The surface that this binder covers on an aminoglycoside 6-N-acetyltransferase from Bacillaceae runs from a largely hydrophobic patch, formed by a helix and the loop before it, into a cleft of strands and helices bordered by acidic side chains. The binder is a helical minibinder of 89 residues.

Target sequence: MENYFTGNRVSLRPFREGDSTHIYQALLDPEFRKLTGTQTFFTEDSLEKAYKNFAEDKSRIDLVITDKETGAAIGDLALTEIDYINKNASLRIALYKKEHYGKGLGTEAISLLLQYAFEVLSLYRVYLNVYEYNSRAIRAYEKLGFVKEGAFRGELLWNGVHYDNLIMGILRHEFRPMSTNREGN

Starting design: MSRAEELARRADRILRGGGSNAEVQRLLRAMRREMAALNREGRRRELEELALHYVRLKGGDPDELFKDAQALYDYALAVVLSAERKRAI

At the start, the binder's fourth helix lays A78, V80 and L81 against the patch around target F42 and F54. Its tail, R85 to I89, reaches the strands, while its second helix meets target Q39, E81 and D83. All structures and outcomes here are computed predictions, not laboratory measurements.

The first trial combines Y75I and A78I, and the predicted verdict is a greatly impaired binder. In the starting design, binder A78 nestles among target A50, N53 and F54, while binder Y75 only grazes target N53. The variant cannot be placed reliably on the target. A branched isoleucine may be too bulky for the space that alanine fills, although the two changes are not tested separately. Neither is kept.

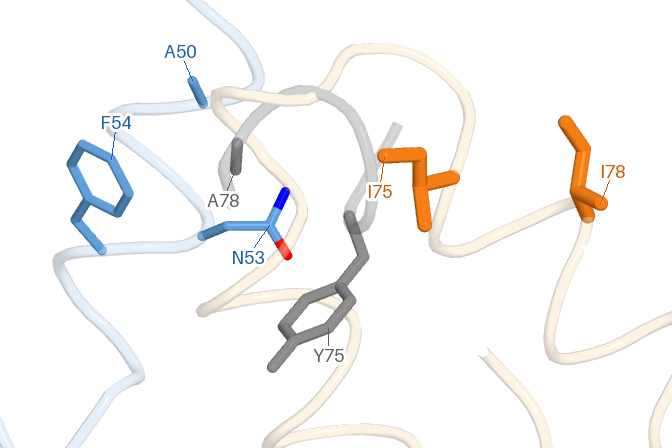
Y75I and A78I are laid onto the earlier pose, with old side chains in gray, new ones in orange and target A50, N53 and F54 in blue. In every panel, a dashed line is a polar contact in that particular model; the text goes by what most predictions agree on, which may be fewer bonds.

With S82D, the modelled grip on the target neither tightens nor loosens. Binder S82, on the fourth helix, rests against target F54 and hydrogen bonds to target R60. Aspartate retains the F54 contact and forms salt bridges with target R60 and R92. The cost of stripping water from a carboxylate may offset the new charge pairing. The starting design remains the best design so far.

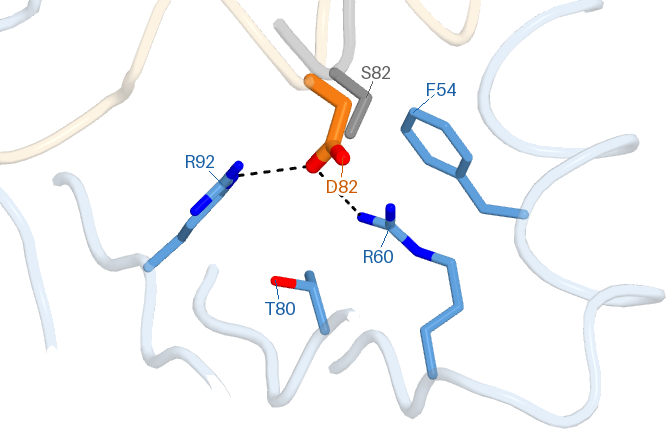
S82D is shown with target F54, R60, T80 and R92.

Following Q25H, the target is expected to be bound better than by the starting design. Neither glutamine nor histidine makes a lasting target contact from this position on the second helix, so the contacts do not explain the gain. H25 is carried forward.

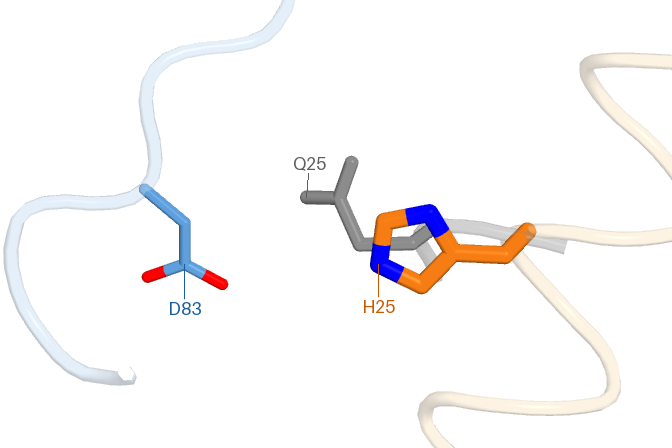
Q25H is shown with target D83.

The predicted effect of R87L on binding is neutral. In the binder's tail, R87 lies against target N129 and Y131, hydrogen bonds to the latter and pairs with target E155. Leucine instead sits among target R92, I93, L128, N129, V130 and Y141, and binder K86 gains a backbone hydrogen bond to target T36. The tail seems to exchange polar contacts for nonpolar ones of similar worth. The change is not adopted.

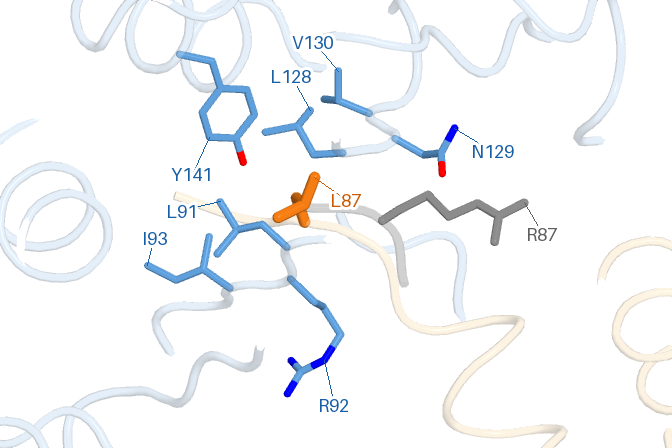
R87L is shown among target R92, I93, L128, N129, V130 and Y141.

The thing to know about V80K with R87A is that the pair is predicted to weaken the interaction greatly. Binder V80 had leaned on target F42, and binder R87 had reached target N129, Y131 and E155; afterwards no dependable binding arrangement emerges. Since leucine can replace R87, a charged lysine beside the hydrophobic patch is a plausible culprit, but alanine may also be too small to compensate as leucine does. Both changes are discarded.

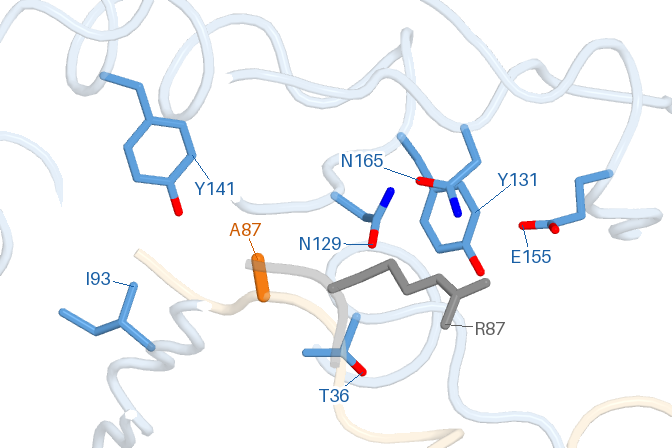
R87A is laid onto the earlier pose near target N129, Y131, Y141 and E155.

For L81V, the computed verdict is an equivalent binder. Binder L81 projects from the fourth helix toward target F42, L47, Y51 and F54. The shorter valine keeps most of these partners, trading target Y51 for A50, which suggests that the patch accepts some variation in aliphatic shape. Leucine stays.

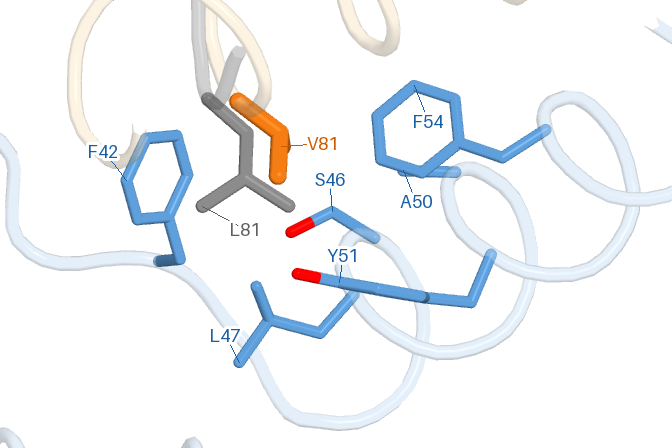
L81V is shown with target F42, L47, A50, Y51 and F54.

With E84P and A88K together, the predicted grip loosens sharply. Binder E84, at the end of the fourth helix, had hydrogen bonded to the backbone of target Q39 and T40, while binder A88 touched target Y141 and paired its backbone with target N129. The variant has no trustworthy position on the target. Proline cannot reproduce the glutamate's bonds and may distort the helix, and lysine brings a long, charged chain into the cleft. Either could be responsible, and neither is retained.

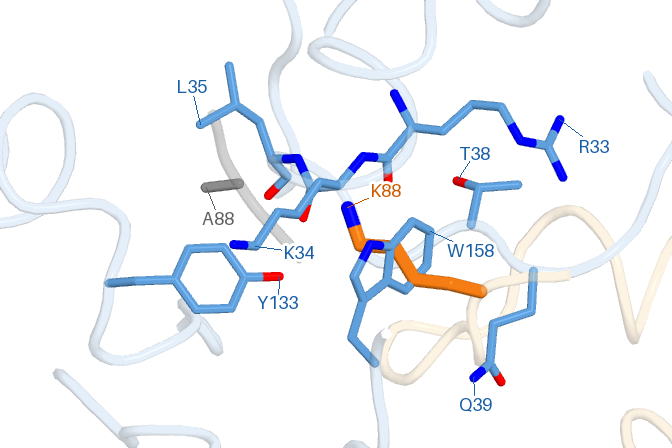
A88K is laid onto the earlier pose, with target R33, K34, L35, T38, Q39, Y133 and W158.

Following N39Y and L77F, the target is expected to be bound far worse than by the best design so far. Both positions are peripheral: binder N39, on the second helix, skims target T40, and binder L77, on the fourth, skims target F42 and S46. With both enlarged, the binder's placement becomes uncertain. Aromatic rings might crowd this edge, but the faint original contacts cannot say which matters. The pair is dropped.

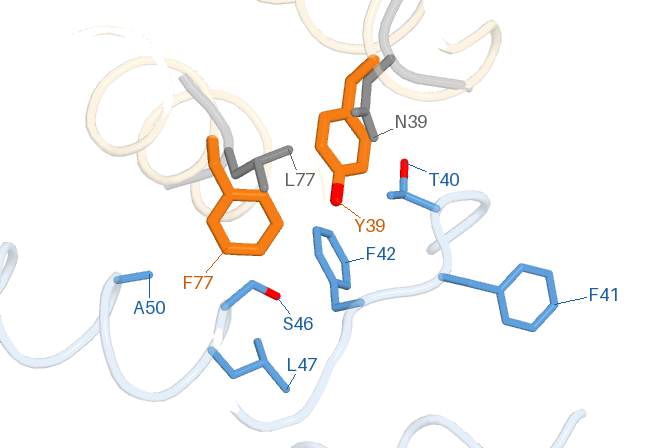
N39Y and L77F are shown with target T40, F41, F42, S46, L47 and A50.

The computed effect of R29V on binding is strongly negative. Neither residue holds a steady target contact from this site on the second helix, so the contacts leave the loss unexplained. Valine removes a positive charge and is less favorable in helices, and either property might contribute. R29 is retained.

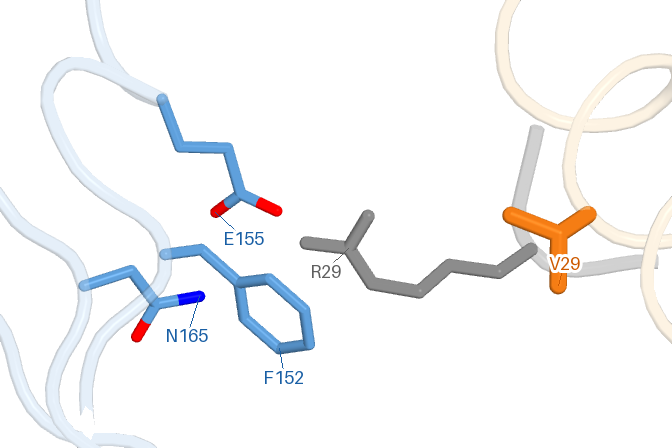
R29V is shown with target F152, E155 and N165.

A88S is predicted to weaken the interaction with the target. Binder A88 touches target Y141 and pairs its backbone with target N129, whereas serine lies against target L35 and pairs with target I93. Binder K86 gains contacts, but binder V80 leaves target F42 and binder R87 no longer rests on target Y131. The added hydroxyl appears to reseat the tail at a net cost, and the change is set aside.

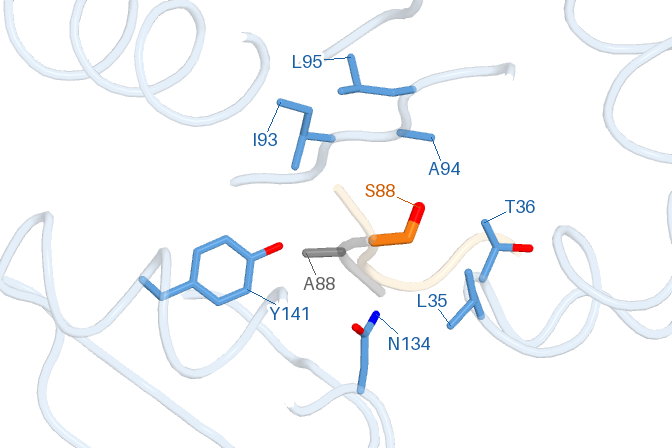
A88S is shown among target L35, T36, I93, A94, L95 and Y141.

For H25K combined with R87S, the predicted verdict is an improved binder. Where histidine had no regular partner, binder K25 forms a salt bridge with target D83 and a hydrogen bond with target N88, as suits a long, basic side chain near an acidic rim. Binder S87 gives up the arginine's bridge to target E155 but hydrogen bonds to target Y141 and the backbone of target I93, while binder K86 pairs its backbone with target T36. Both sites offer plausible gains, so the credit cannot be divided. Both changes enter the best design so far.

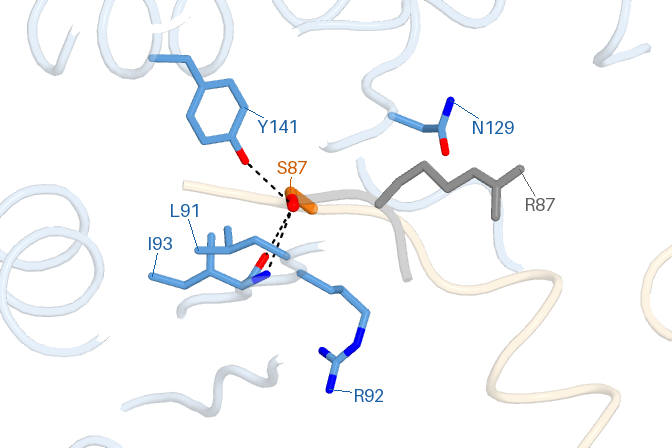
R87S is shown with the old binder laid onto the new pose, beside target R92, I93, N129 and Y141.

The modelled grip of the L81G variant loosens drastically. Glycine removes the side chain that filled the space among target F42, L47, Y51 and F54, and no convincing complex is found. Given that valine is tolerated, the position seems to need hydrophobic bulk more than leucine specifically; glycine may also destabilize the helix. L81 remains.

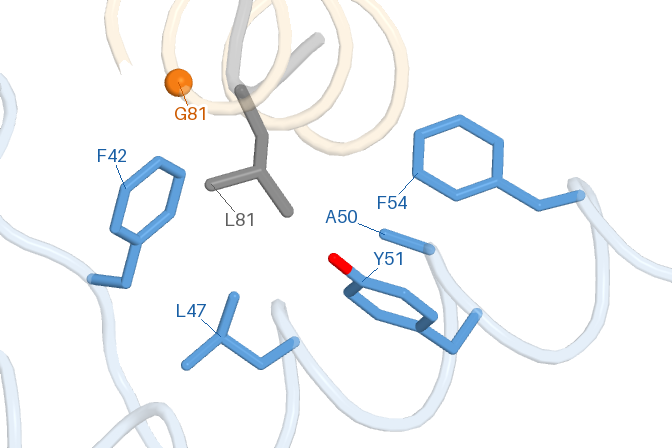
L81G is shown with target F42, L47, A50, Y51 and F54.

Following L77E, the target is expected to be bound about as well as by the best design so far. Glutamate, like leucine, only brushes target F42 and S46, and its charge can probably stay in water. Elsewhere, binder S87 settles against target Y141 while binder K58 loses a salt bridge to target D57. The change is not carried forward.

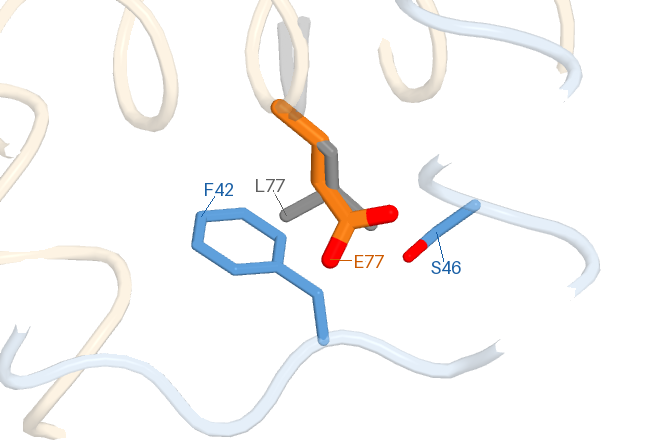
L77E is shown with target F42 and S46.

The predicted effect of K86Y on binding is positive. In the tail, binder K86 lies against target T36, N129 and Y131. Tyrosine lies against target R92, N129 and Y131, keeps the backbone bond to target T36 and adds one to target I93. Binder R85 also ceases to sit close to the like charge of target R92. A neutral ring may suit the surroundings of that arginine better than another cation, and the relieved repulsion may help too. Y86 joins the best design so far.

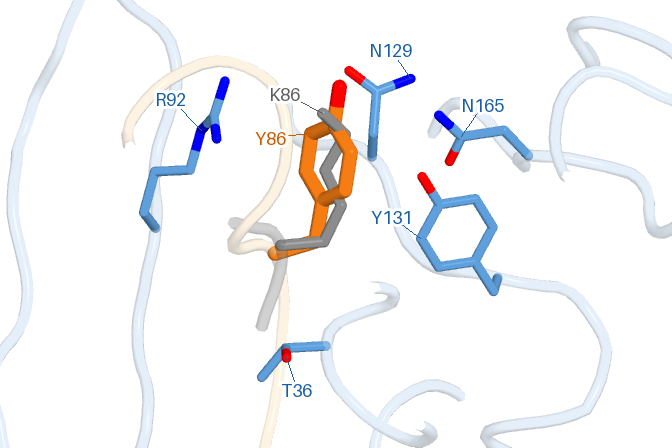
K86Y is shown with target T36, R92, N129, Y131 and N165.

The main point about R40T is that it weakens the modelled interaction. From the second helix, binder R40 lies along target Q39 and hydrogen bonds to it, whereas threonine scarcely reaches target T40. The fourth helix also loses contacts, including the bond from binder S82 to target R60. Threonine is probably too short to hold this target loop, and arginine is kept.

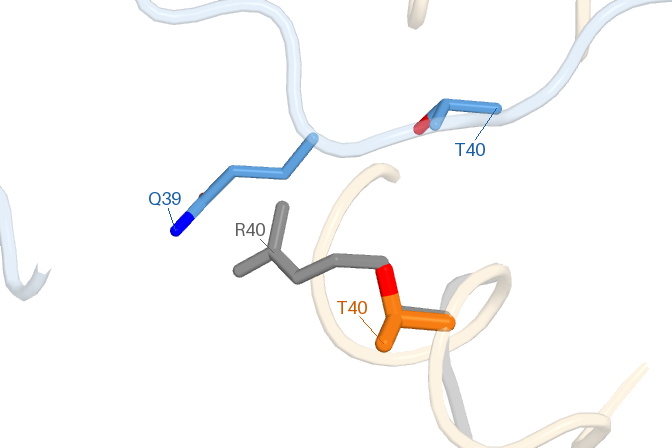
R40T is shown with target Q39 and T40.

For R29G, the computed verdict is an impaired binder. In the best design so far, binder R29 now rests on target F152 and forms a salt bridge with target E155. Glycine does neither, and binder R33 loses its hydrogen bond to the backbone of target E155. Valine was harmful even before R29 had steady contacts, so the shared cause may be lost attraction to an acidic region or a less stable second helix. The change is rejected.

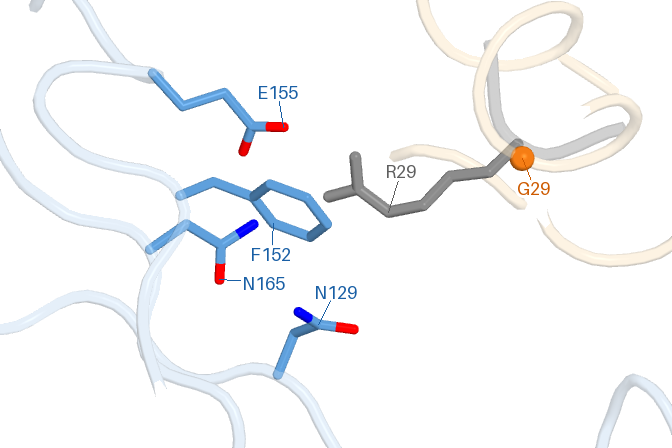
R29G is shown with target N129, F152, E155 and N165.

With R85L and A88Q, the predicted grip is essentially unchanged. Leucine at binder position 85 forfeits a salt bridge to target D76 and a hydrogen bond to target Y51, lying instead against target F32, T36 and R92. Glutamine at binder position 88 preserves the backbone pairing that alanine now has with target I93 and L95, and adds hydrogen bonds to target Y101 and R136. Gains at one site may balance losses at the other, though neither change is isolated. Neither is adopted.

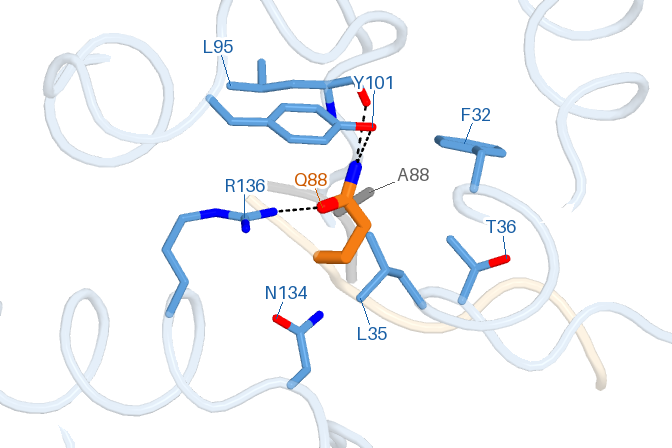
A88Q is shown among target L35, T36, L95, Y101 and R136.

Following R40Y, the target is expected to be bound far worse than by the best design so far. Tyrosine loses the arginine's hold on target Q39 and finds no stable replacement. Farther along the second helix, binder N21 loses its hydrogen bond to target D83 and binder R29 leaves target F152, suggesting that the helix shifts. As with threonine, the inference is that this site benefits from arginine's flexible reach and hydrogen bond donors. R40 stays.

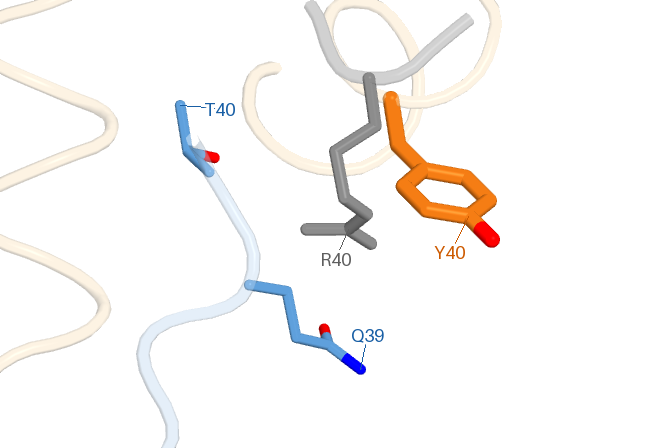
R40Y is shown with target Q39 and T40.

The best design overall carries Q25K, reached by way of histidine, together with K86Y and R87S. It is predicted to bind far better than the starting design, and its interface is modelled with confidence.

Final design: MSRAEELARRADRILRGGGSNAEVKRLLRAMRREMAALNREGRRRELEELALHYVRLKGGDPDELFKDAQALYDYALAVVLSAERYSAI

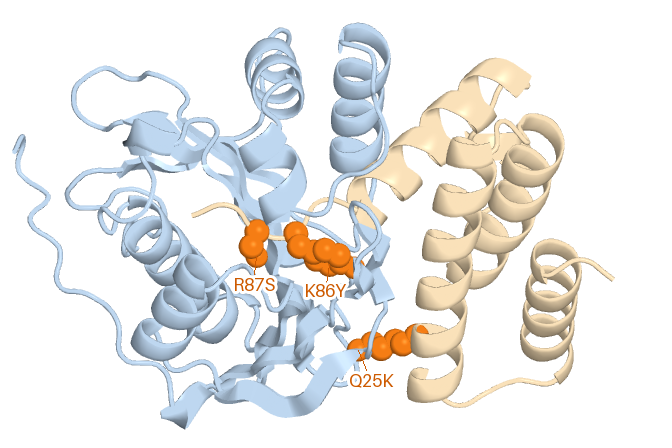
The final complex shows the target in pale blue and the binder in pale orange, with the side chains that differ from the start as orange spheres.

Against this target, the predictions favor a fourth helix that presents an aliphatic side chain at binder position 81, either leucine or valine, to the patch around target F42 and F54. In the best design, small A78 and hydrophobic V80 flank it and E84 bonds to the neighboring target loop, although these three were changed only in pairs. In the tail, the predictions favor backbone pairing with target T36, I93 and L95, and tyrosine at binder position 86. Serine at 87 does well together with lysine at 25, and alanine at 88 is preferred to serine, with glutamine tolerated alongside R85L. On the second helix, they favor long, basic side chains: binder K25 facing target D83, binder R29 facing target E155 and binder R40 reaching target Q39. They argue against glycine at binder position 81, valine or glycine at 29, and threonine or tyrosine at 40. Less certainly, because the changes came in pairs, they also disfavor added bulk at 39, 77 or 78, lysine at 80 or 88, and proline at 84.